Substitutions in a minibinder against chemotaxis protein CheY

The starting design was a 64-residue minibinder that lay with its first helix, the following loop and its third helix against CheY from Thermodesulfobacteriota. Nothing was measured in the laboratory: the structures and the effect of each substitution were all computed.

Target sequence: MTALAKKIRLLLVDDEDGYLEVLSKRLNKRNLNVTAINNGAEAIQALRKNDYDVAVVDLKMEDMDGIEVLKIFKKMDPSLEVIILTGHGSEQAAREGINMGAFDYLTKPCDLKVLLERIEAAMQAKN

Starting design: SPERARAIREARRAALLVIAESKTSPDFAFFSEEHVNEMRAALYSDPDKLIELVNEFLEAFRKQ

The predicted pose of the binder on its target:
């Protein structure tokens, strides 16, 4: 008797609503439990209320810098693995994210297969 | 206007995703190659057309 496979609880934070909607629906179809949030402040509130395994955070958001969100997330839950999504031209800030404890960074738009592989790797790194 | 600049930026981000994966992902098979080619042509040259095409894509995507 196998135990039911536990879905990875993913916190997805990106303030571009179209991208967020498409990515969230695609990831949910791939057996993840996605909480999609379109700003840093509400993402922090979500982490206060619920537990997550992995977060994927956009670097450039209007309300908060993704590095700032990363730092807050790691203070709130040091076991939360964070993957930074970044647009072109933001590689220096993404490298700073790695130095601040992000698991990895990826460039938008990101191939879904690559994103899933990095999410699974981040989940394995927690164990 | 700041609202229009944001709308253009968001439309470009969504269009780049569709363009990048339209031929390889079954998730986007509903969206015709002709529409994808129109997105590519409008990407930096016709913001209003791009926004229209992205909205058409999103409306169709929601029905999938």
């Amino acid at each position: 008797m196998t135990a039911l496979a536990k879905k990875i609880r993913l916190l997805l934070v990106d303030d571009e609503d179209g991208y967020l909607e498409v990515l969230s629906k695609r990831l949910n179809k791939r057996n993840l439990n996605v909480t999609a949030i379109n700003n840093g402040a509400e993402a922090i509130q979500a982490l206060r209320k619920n537990d997550y395994d992995v977060a994927v955070v956009d670097l450039k958001m209007e309300d908060m810098d993704g590095i700032e969100v990363l730092k807050i997330f790691k203070k709130m839950d040091p076991s939360l693995e964070v993957i930074i999504l970044t647009g072109h031209g933001s590689e220096q800030a993404a490298r700073e994210g790695i130095n601040m404890g992000a698991f990895d960074y990826l460039t938008k738009p990101c191939d879904l297969k690559v994103l899933l592989e990095r999410i699974e790797a981040a989940m394995q790194a927690k164990n | 206007s700041p609202e229009r600049a944001r709308a253009i930026r968001e439309a470009r981000r969504a269009a780049l995703l569709v363009i990048a994966e339209s031929k390889t992902s079954p998730d986007f098979a509903f969206f015709s190659e002709e529409h994808v080619n129109e997105m590519r042509a409008a990407l930096y040259s016709d913001p209003d057309k791009l926004i229209e095409l992205v909205n058409e894509f999103l409306e169709a995507f929601r029905k999938q």

The binder's first helix stretched from the target's acidic loop residues E62 and E16, past Y19 and P109, toward D111. The binder's loop faced the target's basic R26 and R30, and its third helix ran along the target helix bearing G18, E21, V22 and K25.

Design 1. Taking on L16S was predicted to impair the binder's engagement with the target. In the first helix, L16 had rested against target P109, and the serine variant could not be placed reliably. A small polar side chain may have been a poor partner for the nonpolar proline ring. The starting design remained the incumbent.

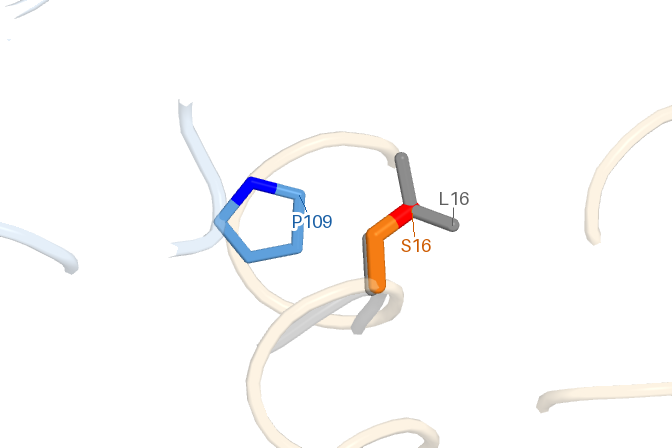
L16S is shown beside target P109, with the old side chain in gray, the new one in orange and the target in blue. The close-ups each come from a single predicted structure, whose polar contacts are dashed; some don't hold up in repeat predictions, and the text doesn't count them.

Design 2. With F61Y, the modelled complex seemed far more loosely bound. In the third helix, F61 had lain against target V22 and K25 and made a backbone hydrogen bond to K25. Tyrosine adds only a hydroxyl, so the site may have lacked room or a partner for it, but there was no dependable model to confirm this.

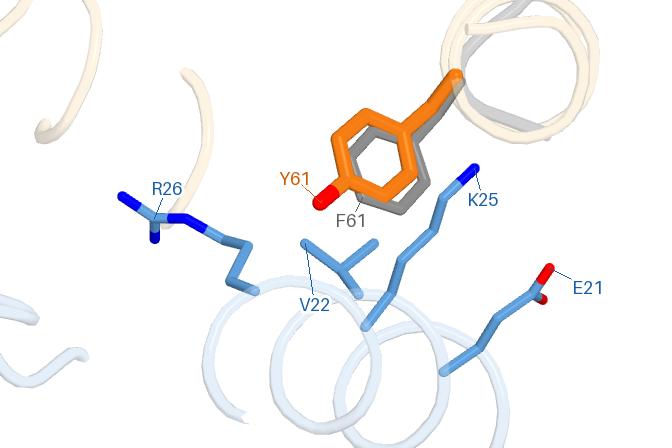
F61Y is overlaid on the earlier pose, near target E21, V22, K25 and R26.

Design 3. F28K likely disfavored complex formation by a wide margin. The binder's loop residue F28 had nestled against target V22 and R26, whereas the variant had no well-defined position. Lysine presumably took away a broad nonpolar surface while bringing a positive charge close to the arginine.

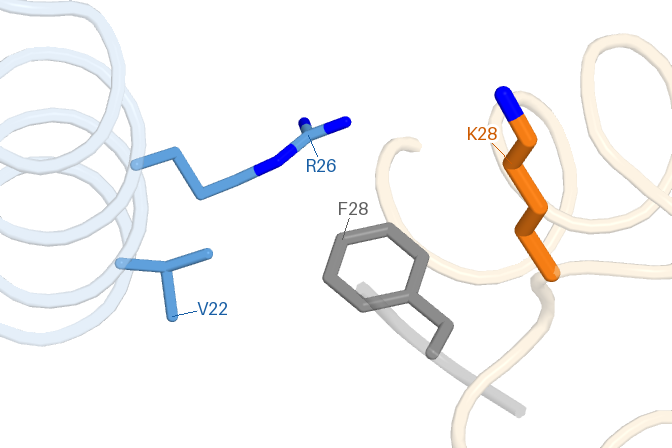
F28K is overlaid on the earlier pose, beside target V22 and R26.

Design 4. If the binder took on F61E, its engagement was expected to be severely impaired. The ring that had covered target V22 and K25 was gone, and the binder's placement became uncertain. Although glutamate can pair with lysine, the result suggested that nonpolar contact mattered more here.

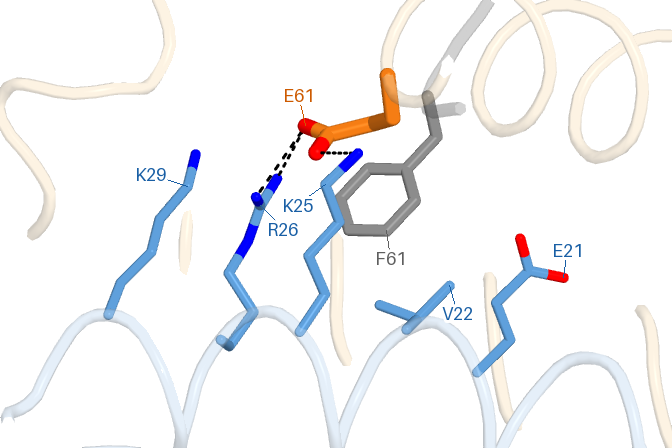
F61E is shown with target E21, V22, K25, R26 and K29.

Design 5. With D27Y, the predicted complex seemed much more loosely bound. From the binder's loop, D27 had formed salt bridges with target R26 and R30. No trustworthy arrangement emerged for the variant, plausibly because a bulky neutral ring could not replace that charge pairing.

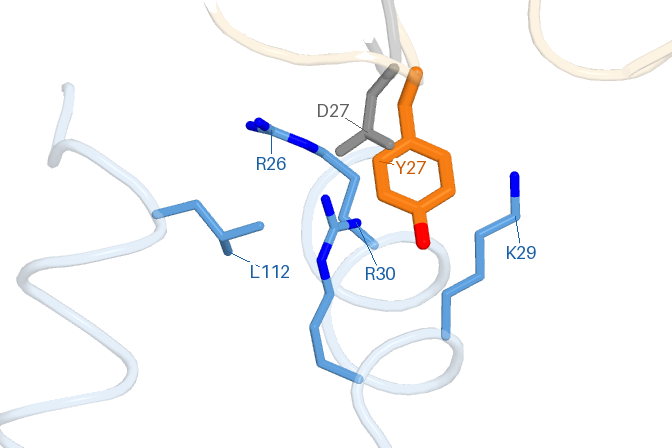
D27Y is superimposed on the earlier pose, with target R26, K29, R30 and L112.

Design 6. R62I likely disfavored complex formation. Near the end of the third helix, R62 had leaned on target E21 and formed a salt bridge with it. Short, branched isoleucine probably offered little in exchange, although the variant's contacts could not be established.

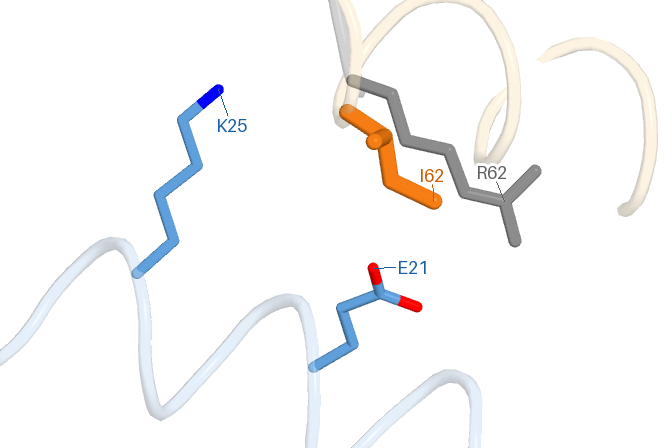
R62I is shown beside target E21 and K25.

Design 7. Adopting F28I was predicted to impair engagement greatly, and it left the binder without a convincing position. Isoleucine kept this loop site nonpolar, so hydrophobicity alone appeared insufficient. Target V22 and R26 may have needed the reach and flat face of the phenyl ring.

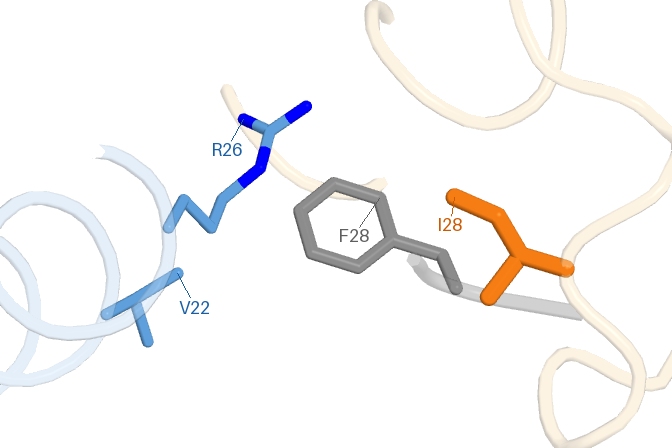
F28I is superimposed on the earlier pose, next to target V22 and R26.

Design 8. With D27T, the computed complex seemed far looser, and its geometry was unresolved. Threonine is polar and close to aspartate in size, but cannot form salt bridges to target R26 and R30. Together with the tyrosine result, this pointed to the lost negative charge. The starting design was still the incumbent.

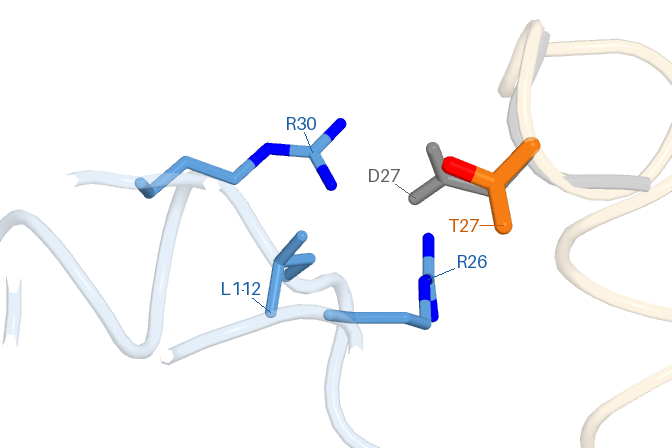
D27T is laid over the earlier pose, with target R26, R30 and L112.

Design 9. R13H likely favored complex formation, and by a large margin. In the first helix, R13 had touched target E16, Y19 and K108, forming a salt bridge with E16 but holding its positive charge near that of K108. Histidine stayed against E16 and hydrogen-bonded to it. Being shorter and mostly neutral, it may have relieved enough repulsion to outweigh losing both that salt bridge and the one from binder R9 to target E62. This design became the incumbent.

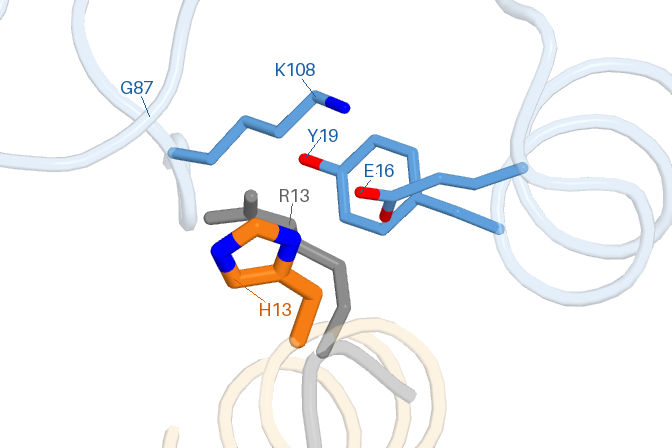
R13H is shown among target E16, Y19, G87 and K108.

Design 10. If the binder added L17Q, its engagement was expected to be enhanced. The first-helix leucine had contacted target Y19 and V22, whereas glutamine lay against P109 and hydrogen-bonded to the backbone of C110. Binder A20 also met target P109, and binder E21 met target D111, although F61 lost its backbone hydrogen bond to target K25. A closer fit to this target loop probably accounted for the gain, and L17Q was carried forward with R13H.

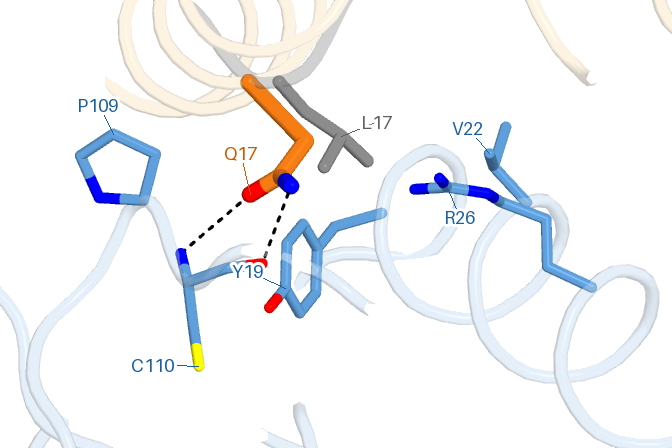
L17Q is shown with target Y19, V22, R26, P109 and C110.

Design 11. With F28I, now made on the new incumbent, the modelled complex again seemed far more loosely bound. Without the ring against target V22 and R26, the binder could not be positioned reliably. The changes in the first helix apparently did not compensate.

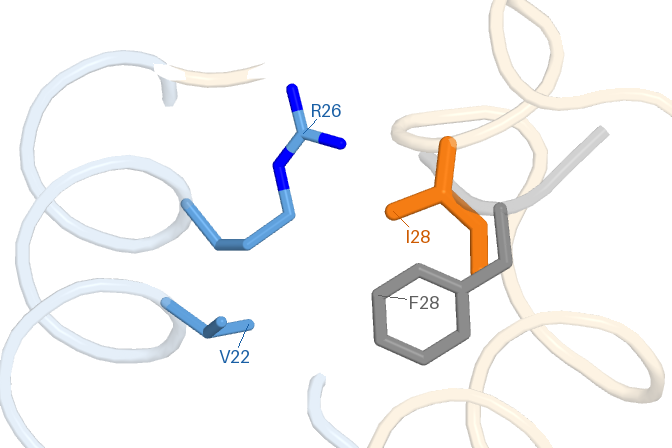
F28I is shown beside target V22 and R26.

Design 12. F57Y likely disfavored complex formation strongly. In the third helix, F57 had only grazed target V22, and the variant gave no reliable arrangement, so the contacts did not explain the size of the loss. The hydroxyl may have disturbed the binder's own packing.

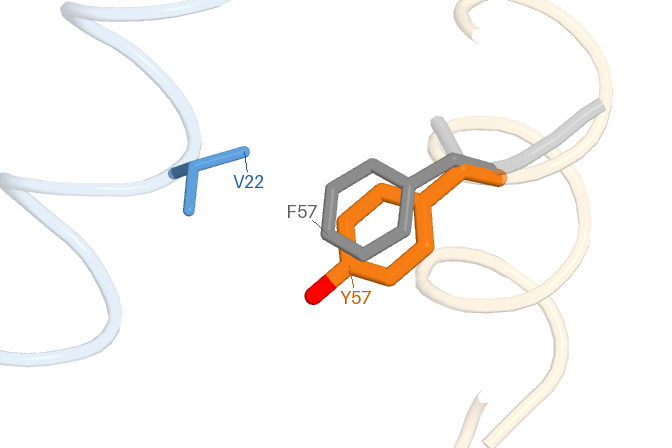
F57Y is overlaid on the earlier pose, near target V22.

Design 13. Taking on A14V was predicted to enhance engagement greatly. The first-helix alanine had made no lasting contact with the target, but valine reached target G18 and Y19. Because glycine has no side chain, it plausibly left a hollow that the extra methyl groups could fill. Binder F61 and R62 also gained backbone hydrogen bonds to target K25. A14V joined R13H and L17Q in the incumbent.

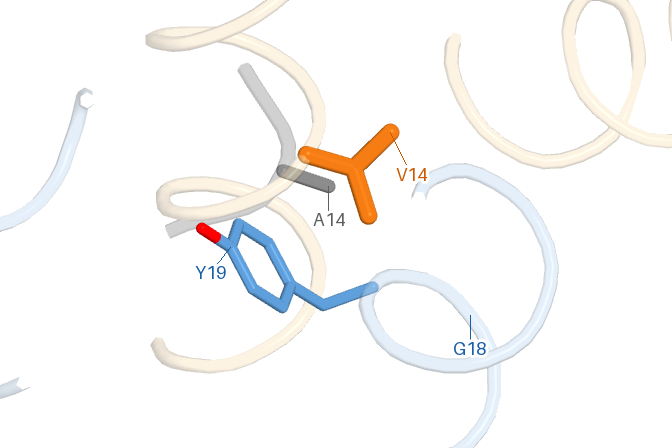
A14V is shown next to target G18 and Y19.

Design 14. With F28M, the predicted complex seemed much more loosely bound. Methionine kept the loop's contact with target R26 but lost V22, and binder R62 lost its backbone hydrogen bond to target K25. A new salt bridge from binder R9 to target E16 and new contacts from Q17 to target Y19 did not make up the difference. A flexible chain appeared unable to stand in for the ring.

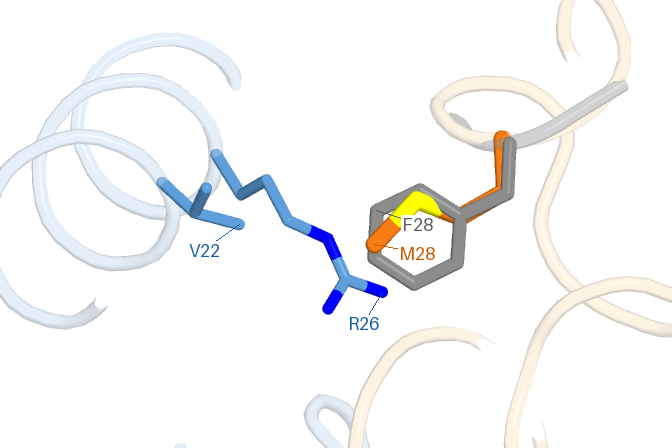
F28M is shown with target V22 and R26.

Design 15. E10Y likely disfavored complex formation. In the first helix, E10 had rested on target E16; tyrosine kept that contact and also touched and hydrogen-bonded to D15. Across the interface, however, binder F61 lost contact with target R26, and R62 lost its backbone hydrogen bond to K25. The local gain may have come at the expense of the third helix's fit.

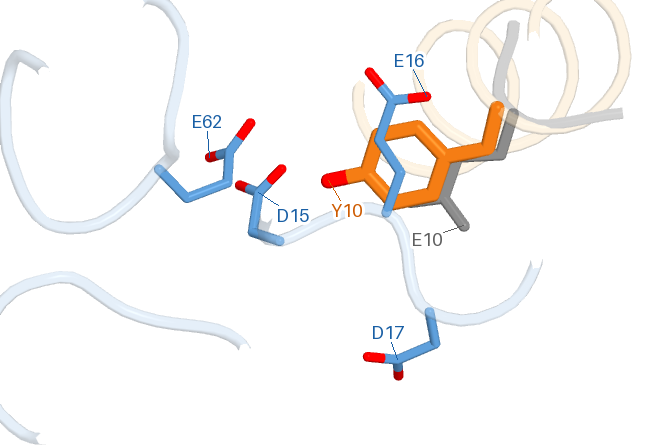
E10Y is shown among target D15, E16, D17 and E62.

Design 16. If the binder took on R62F, its engagement was expected to be roughly preserved. Arginine's salt bridge to target E21 and backbone hydrogen bond to K25 gave way to a ring lying across E21, V22 and K25, while binder D27 gained a salt bridge to target K29. The broader contact may have repaid the lost charge as isoleucine, in the starting design, had not. The incumbent kept R62.

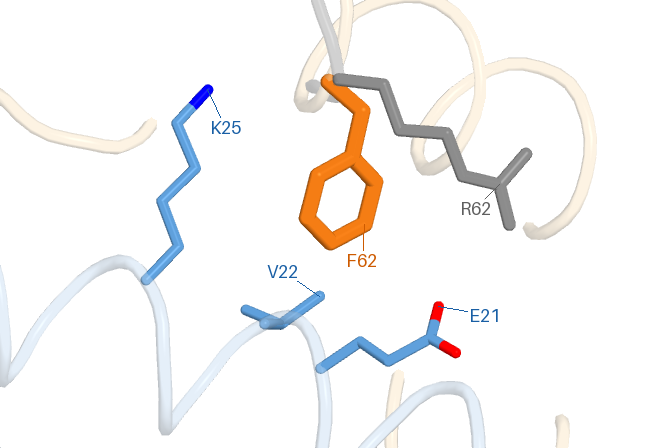
R62F is shown beside target E21, V22 and K25.

Design 17. With L16A, the modelled complex seemed about as tightly bound. Alanine still touched target P109, although binder R62 lost its backbone hydrogen bond to target K25. A small nonpolar residue thus appeared sufficient, but serine had been tried in a different background, so polarity need not explain the contrast. The incumbent kept L16.

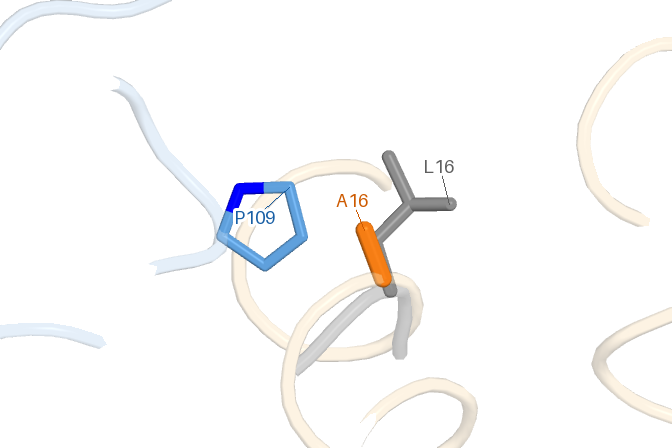
L16A is shown next to target P109.

Design 18. F28R likely disfavored complex formation heavily. Where phenylalanine had met target V22 and R26, arginine held no consistent contact, perhaps because R26 repelled it. Binder Q17 and A20 also left target P109, with Q17 now touching and hydrogen-bonding to Y19, and binder E21 shifted from target D111 toward R26. The substitution was not kept.

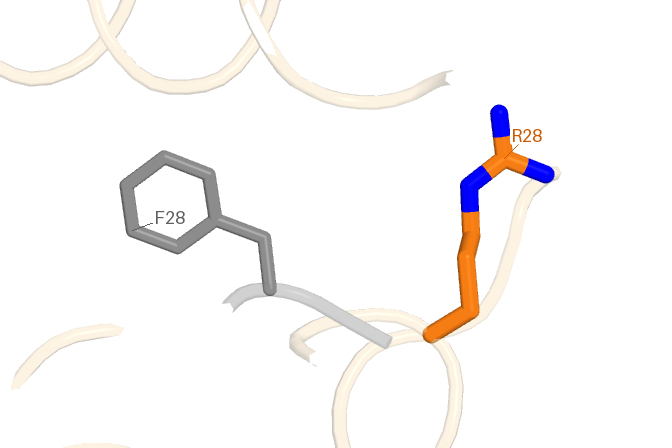
F28R is shown with the old binder laid onto the new pose and no target residues drawn.

The best design overall was design 13, carrying R13H+A14V+L17Q. It ranked far above the start, and its interface was predicted with confidence.

Final design: SPERARAIREARHVALQVIAESKTSPDFAFFSEEHVNEMRAALYSDPDKLIELVNEFLEAFRKQ

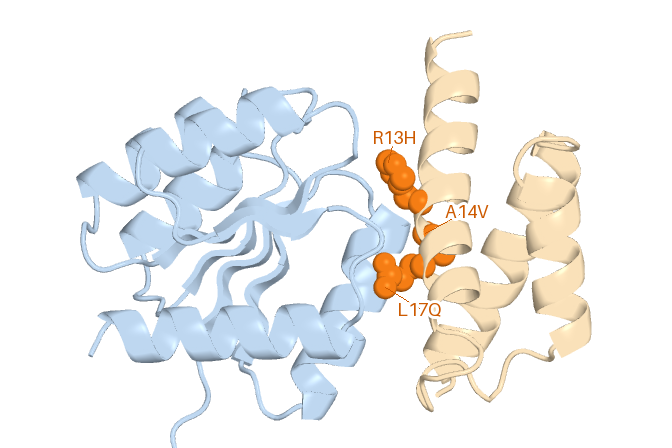
The whole final complex is shown with the target in pale blue, the binder in pale orange and the side chains of R13H+A14V+L17Q as orange spheres.

On this target, the predictions favored phenylalanine at binder positions 28 and 61, against target V22 and the neighboring K25 and R26, and aspartate at 27, paired with target R26 and R30. Along the first helix, they favored histidine at 13 for a hydrogen bond to target E16, a compact nonpolar valine at 14 over G18 and Y19, and glutamine at 17 to reach the backbone of C110. There was more freedom at binder position 16, which accepted leucine or alanine, and at 62, which accepted arginine or phenylalanine. The predictions weighed against every replacement tried for binder D27, F28 and F61, against tyrosine at 10 or 57 and, in the starting design, against serine at 16 and isoleucine at 62. They also suggested keeping positive charge away from target R26 and K108.